# Designing a minibinder against acyl-coenzyme A thioesterase 13

The surface of acyl-coenzyme A thioesterase 13 covered by this binder has two main parts: a strand near the start of the target chain, and a patch of helices with neighboring loops. The starting minibinder, 87 residues long, pairs its first strand with the target strand and rests its second helix against it. Its first helix lies across the helical patch.

Target sequence: MHPILRVHSAGEEQGLLSVFPPFHLPPSVSAGTGFAKSSFPSARGREAEQHLAMGPQALQNLREMMKFLVETRGFDRVMEKVNILSTSPGKVVCEMKVEEQHTNRMGTLHGGLTATLVDVVSTVALMNTESGKPGVSVDMNITYLSPAKIGEEILIAAHILKQGKTLAFASVDLTNKTTGKLVAQGRHTKHLGS

Starting binder sequence: GRRITLVEFELFGERYNMIIVVDYNPDDPADRDVDVNIYDADGNPAEIDDPLFQAKMPVLNFMLYTDPSDDEIFDFMRRMLDELEAQ

Every structure and binding outcome here is a computer prediction, not a measurement. Each variant is made from the best design so far and compared with it.

## The paired strands

What happens when the binder takes E8M and M77V together? E8, in the first strand, forms a backbone hydrogen bond and a salt bridge with target R6, while M77, in the second helix, rests against target L5.

Predicted binding is weaker, and the starting design stays. M8 keeps the backbone bond but loses the salt bridge, and V77 still reaches target L5. The missing charge pair is a plausible cause, although this variant cannot separate the two replacements.

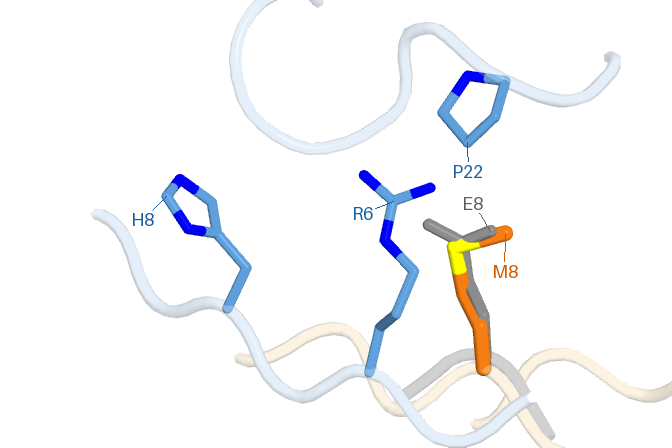
E8M is shown near target R6, H8 and P22, with the old side chain in gray, the new one in orange and target residues in blue. Dashes in these pictures mark polar contacts in a single prediction; the discussion ignores those that don't recur across predictions.

Does reversing a charge with R3E matter? Binder R3 sits in the first strand, against target S9.

Predicted binding is about the same, so the replacement is not kept. E3 lies against S9 too, suggesting that this contact depends little on charge.

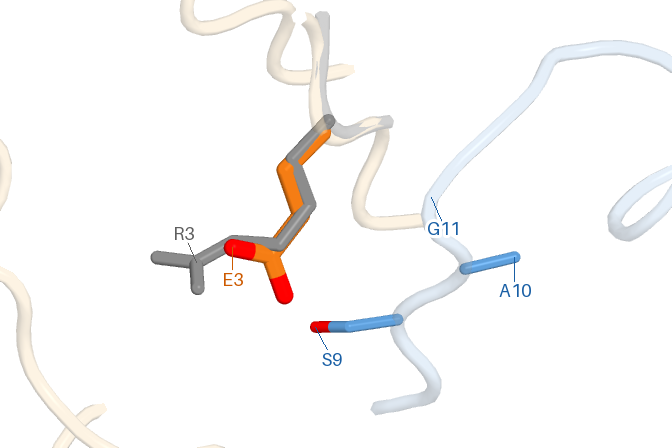
R3E is shown beside target S9, A10 and G11.

How does the first strand respond to I4F with L6D? Binder I4 and L6 make backbone hydrogen bonds with target A10 and H8, respectively. Both touch target F20, and I4 also touches L16.

The pair gives stronger predicted binding and is carried forward. Both backbone bonds survive, F4 now meets target K37 and F40, and D6 gives up the contact with F20. The larger ring may offer more packing surface, but either replacement could be responsible for the gain.

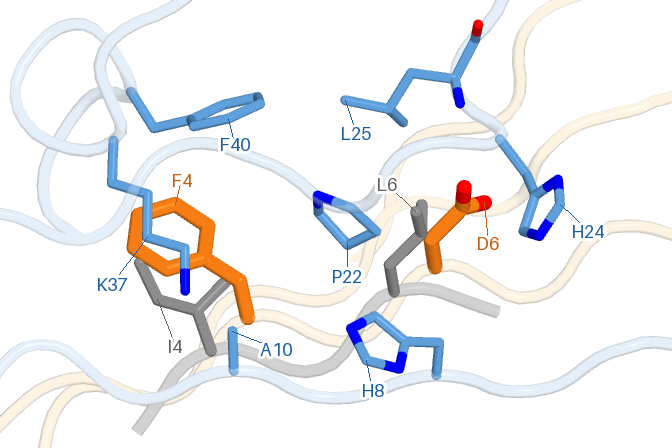
I4F and L6D appear among target residues including H8, A10, K37 and F40.

## The first helix and the strand edge

What does Q54Y do in the binder's first helix, where Q54 has no lasting contact with the target?

Predicted binding is stronger, and this variant becomes the best design so far. Y54 settles against target H51 as the binder shifts, and binder V59 gains a contact with target E64. An aromatic ring offers histidine a broad, flat partner, which probably puts an idle position to use.

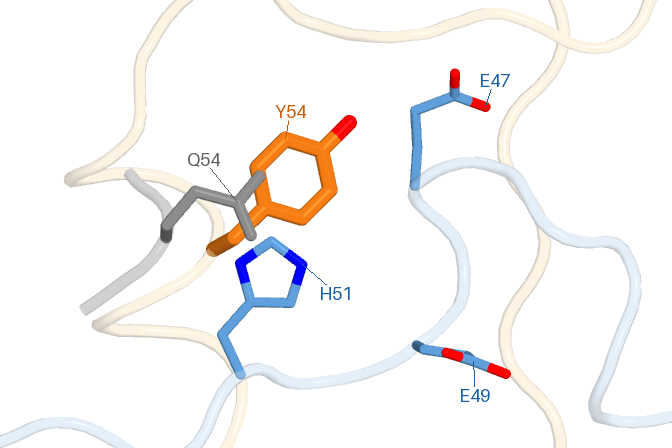
Q54Y is drawn with target E47, E49 and H51.

And what of E8K, back in the first strand? Binder E8 now touches target I4, besides making its backbone bond and salt bridge with R6.

This variant is predicted to bind more weakly and is set aside. K8 retains only the backbone bond, the binder shifts, and the backbone bonds from binder R2 to target E12 and from binder E10 to target I4 disappear. Placing a positive charge beside R6 likely turns attraction into repulsion and loosens the pairing at both ends.

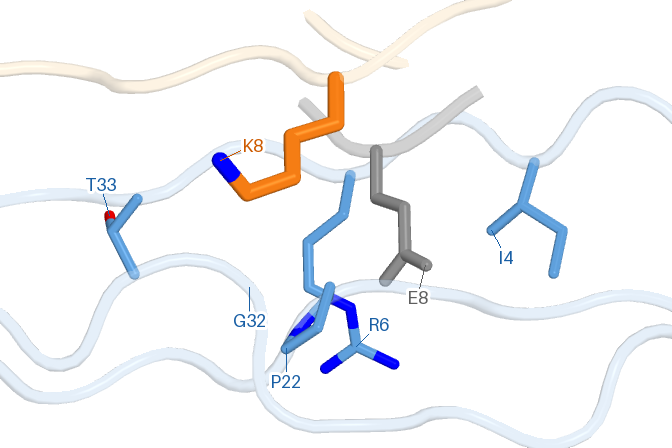
E8K is shown with target I4, R6, P22, G32 and T33.

How does T66N fare? Binder T66, in the first helix, leans against target F68.

Predicted binding becomes stronger, so N66 joins the best design so far. The asparagine only grazes target F68 and L69, and no new interaction appears elsewhere. The contacts do not explain this gain.

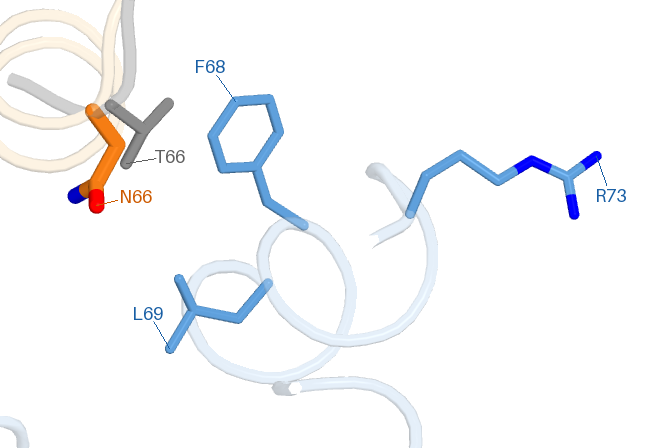
T66N appears next to target F68, L69 and R73.

## A binder loop and the helical patch

Does adding a positive charge through P45K change anything? P45 lies in a binder loop and just brushes target R44.

There is little change in predicted binding, and proline stays. K45 finds no steady partner on the target, so its charge may simply face the solvent.

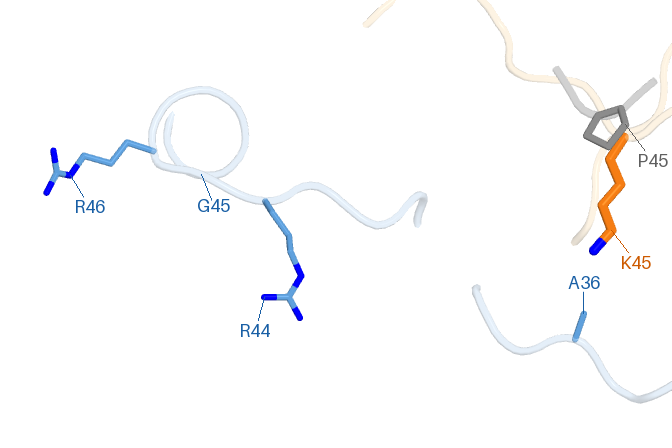
P45K is drawn near target A36, R44, G45 and R46.

What follows from Y65R in the first helix? The binder's tyrosine rests on P134 in a target loop.

Predicted binding is much weaker, and the variant is dropped. R65 still touches P134, but the binder shifts, its N61 loses a hydrogen bond to the backbone of target G132, and new contacts form with target V136 and H191. Aromatic rings pack well against proline, and a flexible, positive side chain may be a poor substitute, especially near target K133.

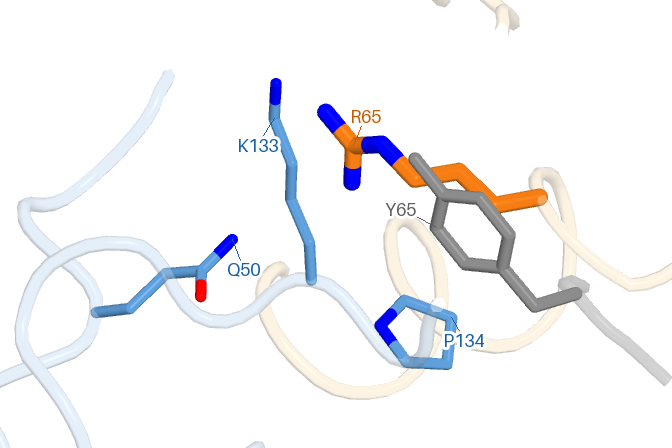
Y65R is shown with target Q50, K133 and P134.

What if the same helix takes Y54S and P58Q? Binder Y54 lies against target H51, while P58 only skims target Q50, H51, N61, M65 and M127.

Together they weaken predicted binding, and neither is kept. Q58 makes hydrogen bonds to target N61 and the backbone of H51, and touches L52, but S54 hardly reaches H51. Losing the ring may outweigh those additions, which would fit the earlier result for Q54Y, though removing proline could carry its own cost. New hydrogen bonds do not guarantee a better prediction.

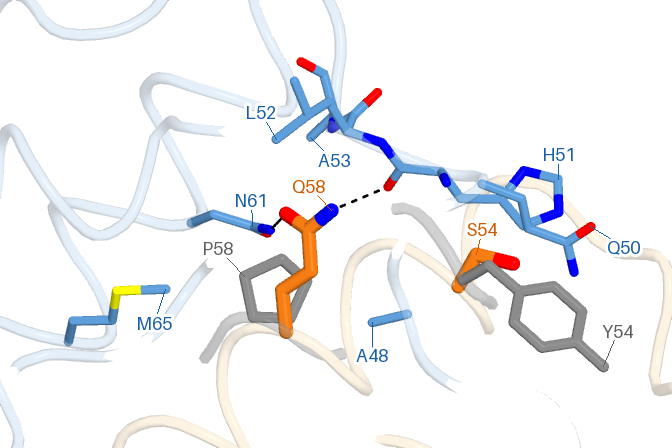
Y54S and P58Q appear among target residues including Q50, H51, L52, N61 and M65.

How do F4T and F62L act together? At this stage binder F4 touches target E12 and F20 and keeps its backbone bond with A10. Binder F62, in the first helix, sits against target M65, L69 and M127.

Predicted binding is far weaker, so both phenylalanines stay. The binder can no longer be placed reliably on the target, leaving no new contacts to interpret. Smaller side chains plausibly remove packing from both parts of the interface, but the share due to each is unknown.

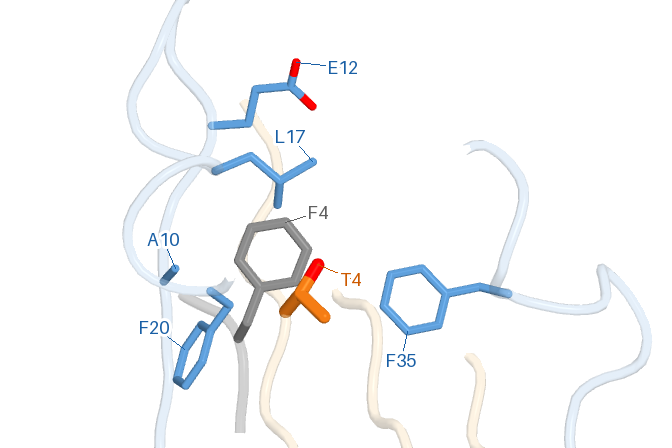
F4T is drawn with target A10, E12, L17, F20 and F35.

## The binder's sheet and its surroundings

Does lengthening an acidic side chain with D35E make a difference? Binder D35, in the third strand, has no persistent target contact.

Predicted binding is essentially unchanged, and D35 is retained. E35 makes only glancing contact with target R44. The binder also shifts, bringing its R15 near target R6 and its E47 near the target's own E47, so these like charges may offset any small attraction.

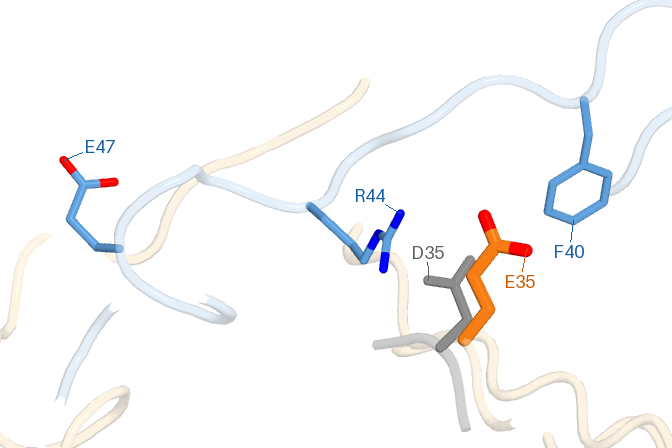
D35E is shown near target F40, R44 and E47.

What comes of F9L with E10K in the first strand? Binder F9 lightly touches target I4 and L5, while E10 lies against P3 and I4 and hydrogen bonds with the I4 backbone.

The result is much weaker predicted binding, and the pair is discarded. The binder sits in a different arrangement, with L9 lacking a steady contact and K10 meeting target F20 instead. The original residues probably help hold this end of the strand in place, although their roles are not tested separately.

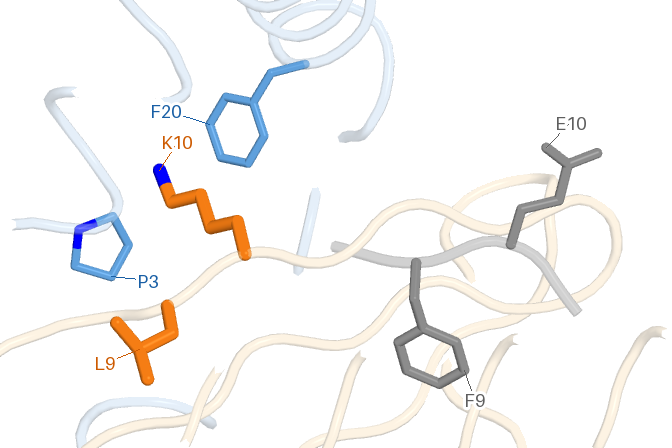
F9L and E10K are shown with target P3 and F20, with the old binder superimposed on the new pose.

What is the effect of removing a hydroxyl group with Y39F? Binder Y39, in the third strand, has only faint contact with target F40 and P41.

Predicted binding holds about level, and tyrosine remains. F39 has no regular target contact, while binder F4 picks one up with target F40. The hydroxyl seems to contribute little.

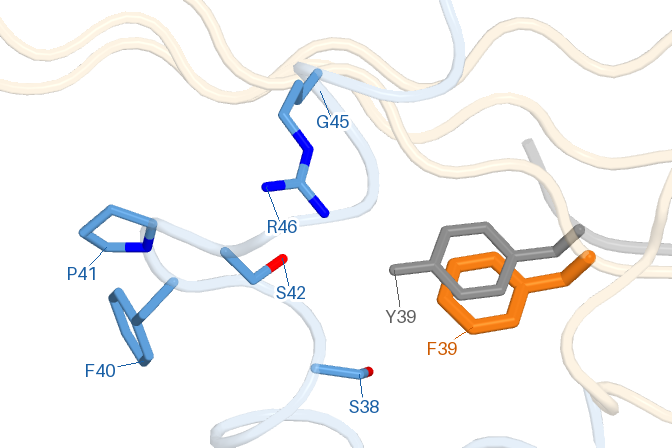
Y39F appears with target residues including S38, F40, P41 and S42.

How does the first strand take E8D? Binder E8 still touches target I4 and holds R6 through both a backbone bond and a salt bridge.

The variant is predicted to bind about as well, so E8 stays. D8 loses the I4 contact but preserves both links to R6. Alongside the methionine and lysine variants, this suggests that negative charge matters more here than side chain length.

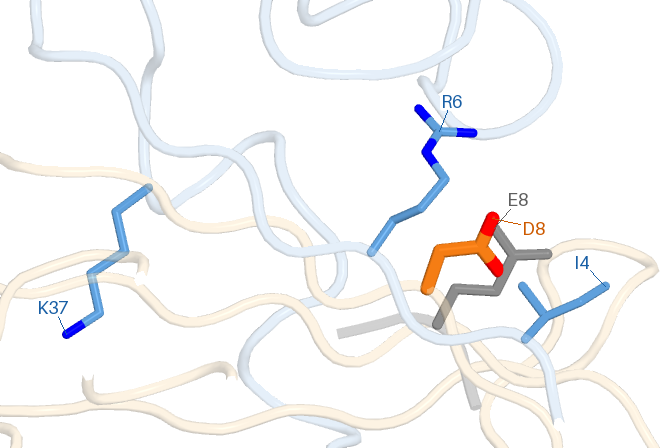
E8D is drawn beside target I4, R6 and K37.

What does an aromatic ring do in the binder loop, with P45Y? The proline it replaces is only just in reach of target R44.

Predicted binding hardly moves, and the replacement is not adopted. Y45 merely brushes target S39, apparently finding no surface to settle against.

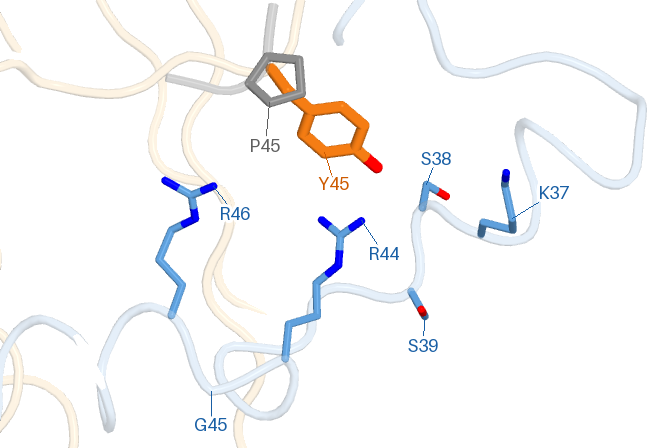
P45Y is shown among target residues including S39, R44, G45 and R46.

What happens with N37R and F62I combined? Binder N37, in the third strand, grazes target E47, and F62 covers the nonpolar cluster of target M65, L69 and M127.

This variant has far weaker predicted binding and is not carried forward. No dependable arrangement of the complex emerges, so there is no evidence of a salt bridge from R37 to target E47. Both variants that remove F62 fare similarly, which points toward a need for its ring, but each includes another replacement that could contribute.

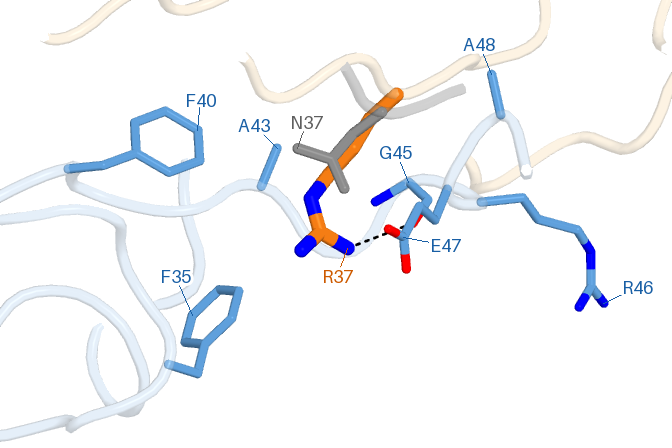
N37R appears with target residues including F40, R46, E47 and A48.

Does a flexible, nonpolar side chain alter things in P45M? Binder P45 again starts with just a marginal contact to target R44.

Predicted binding stays much the same, and the best design so far stands. M45 makes no lasting contact, and the binder shifts so that its R78 lets go of target P3 and L5. With lysine, tyrosine and methionine all making little difference, position 45 appears peripheral.

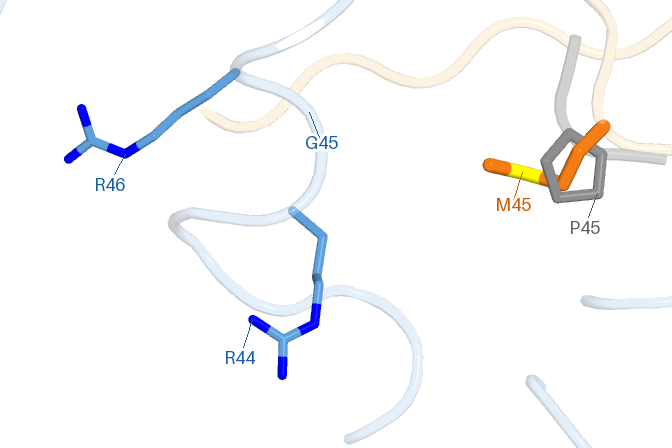
P45M is drawn near target R44, G45 and R46.

## The whole interface

The best design overall carries I4F, L6D, Q54Y and T66N, and its predicted binding is much stronger than that of the starting design.

Final binder sequence: GRRFTDVEFELFGERYNMIIVVDYNPDDPADRDVDVNIYDADGNPAEIDDPLFYAKMPVLNFMLYNDPSDDEIFDFMRRMLDELEAQ

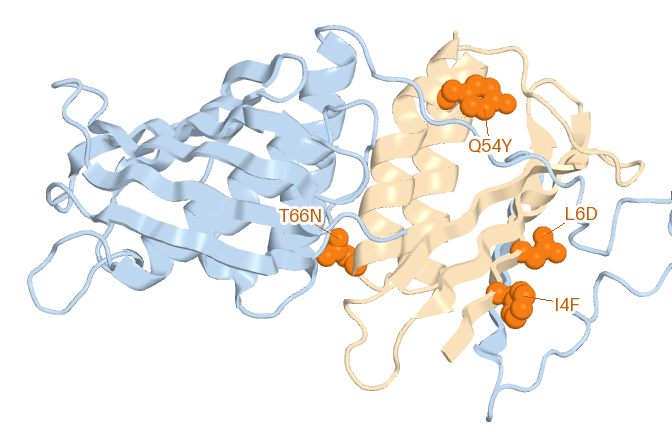
The final complex is shown with the target in pale blue, the binder in pale orange and the side chains that differ from the start as orange spheres.

Along the target strand, the predictions favor backbone pairing from binder positions 2, 4, 6, 8 and 10 to target E12, A10, H8, R6 and I4. They favor an acidic side chain at position 8, either glutamate or aspartate, opposite target R6. Binder F4 and D6 are favored as a pair, as is keeping F9 and E10. In the modelled complex, the second helix supports this pairing with nonpolar I73, F74 and M77 against target L5 and V7, while binder D70 hydrogen bonds to target S9.

In the first helix, the predictions favor aromatic side chains: Y54 against target H51, Y65 against P134, and probably F62 against M65, L69 and M127. They also prefer asparagine to threonine at binder position 66, for reasons that remain unclear.

The replacements tried at binder positions 3, 35, 39 and 45 make little difference. The predictions argue against a positive charge at position 8 or 65, and against combinations that trade the rings at positions 4, 54 or 62 for smaller side chains or disturb the strand pairing around position 10.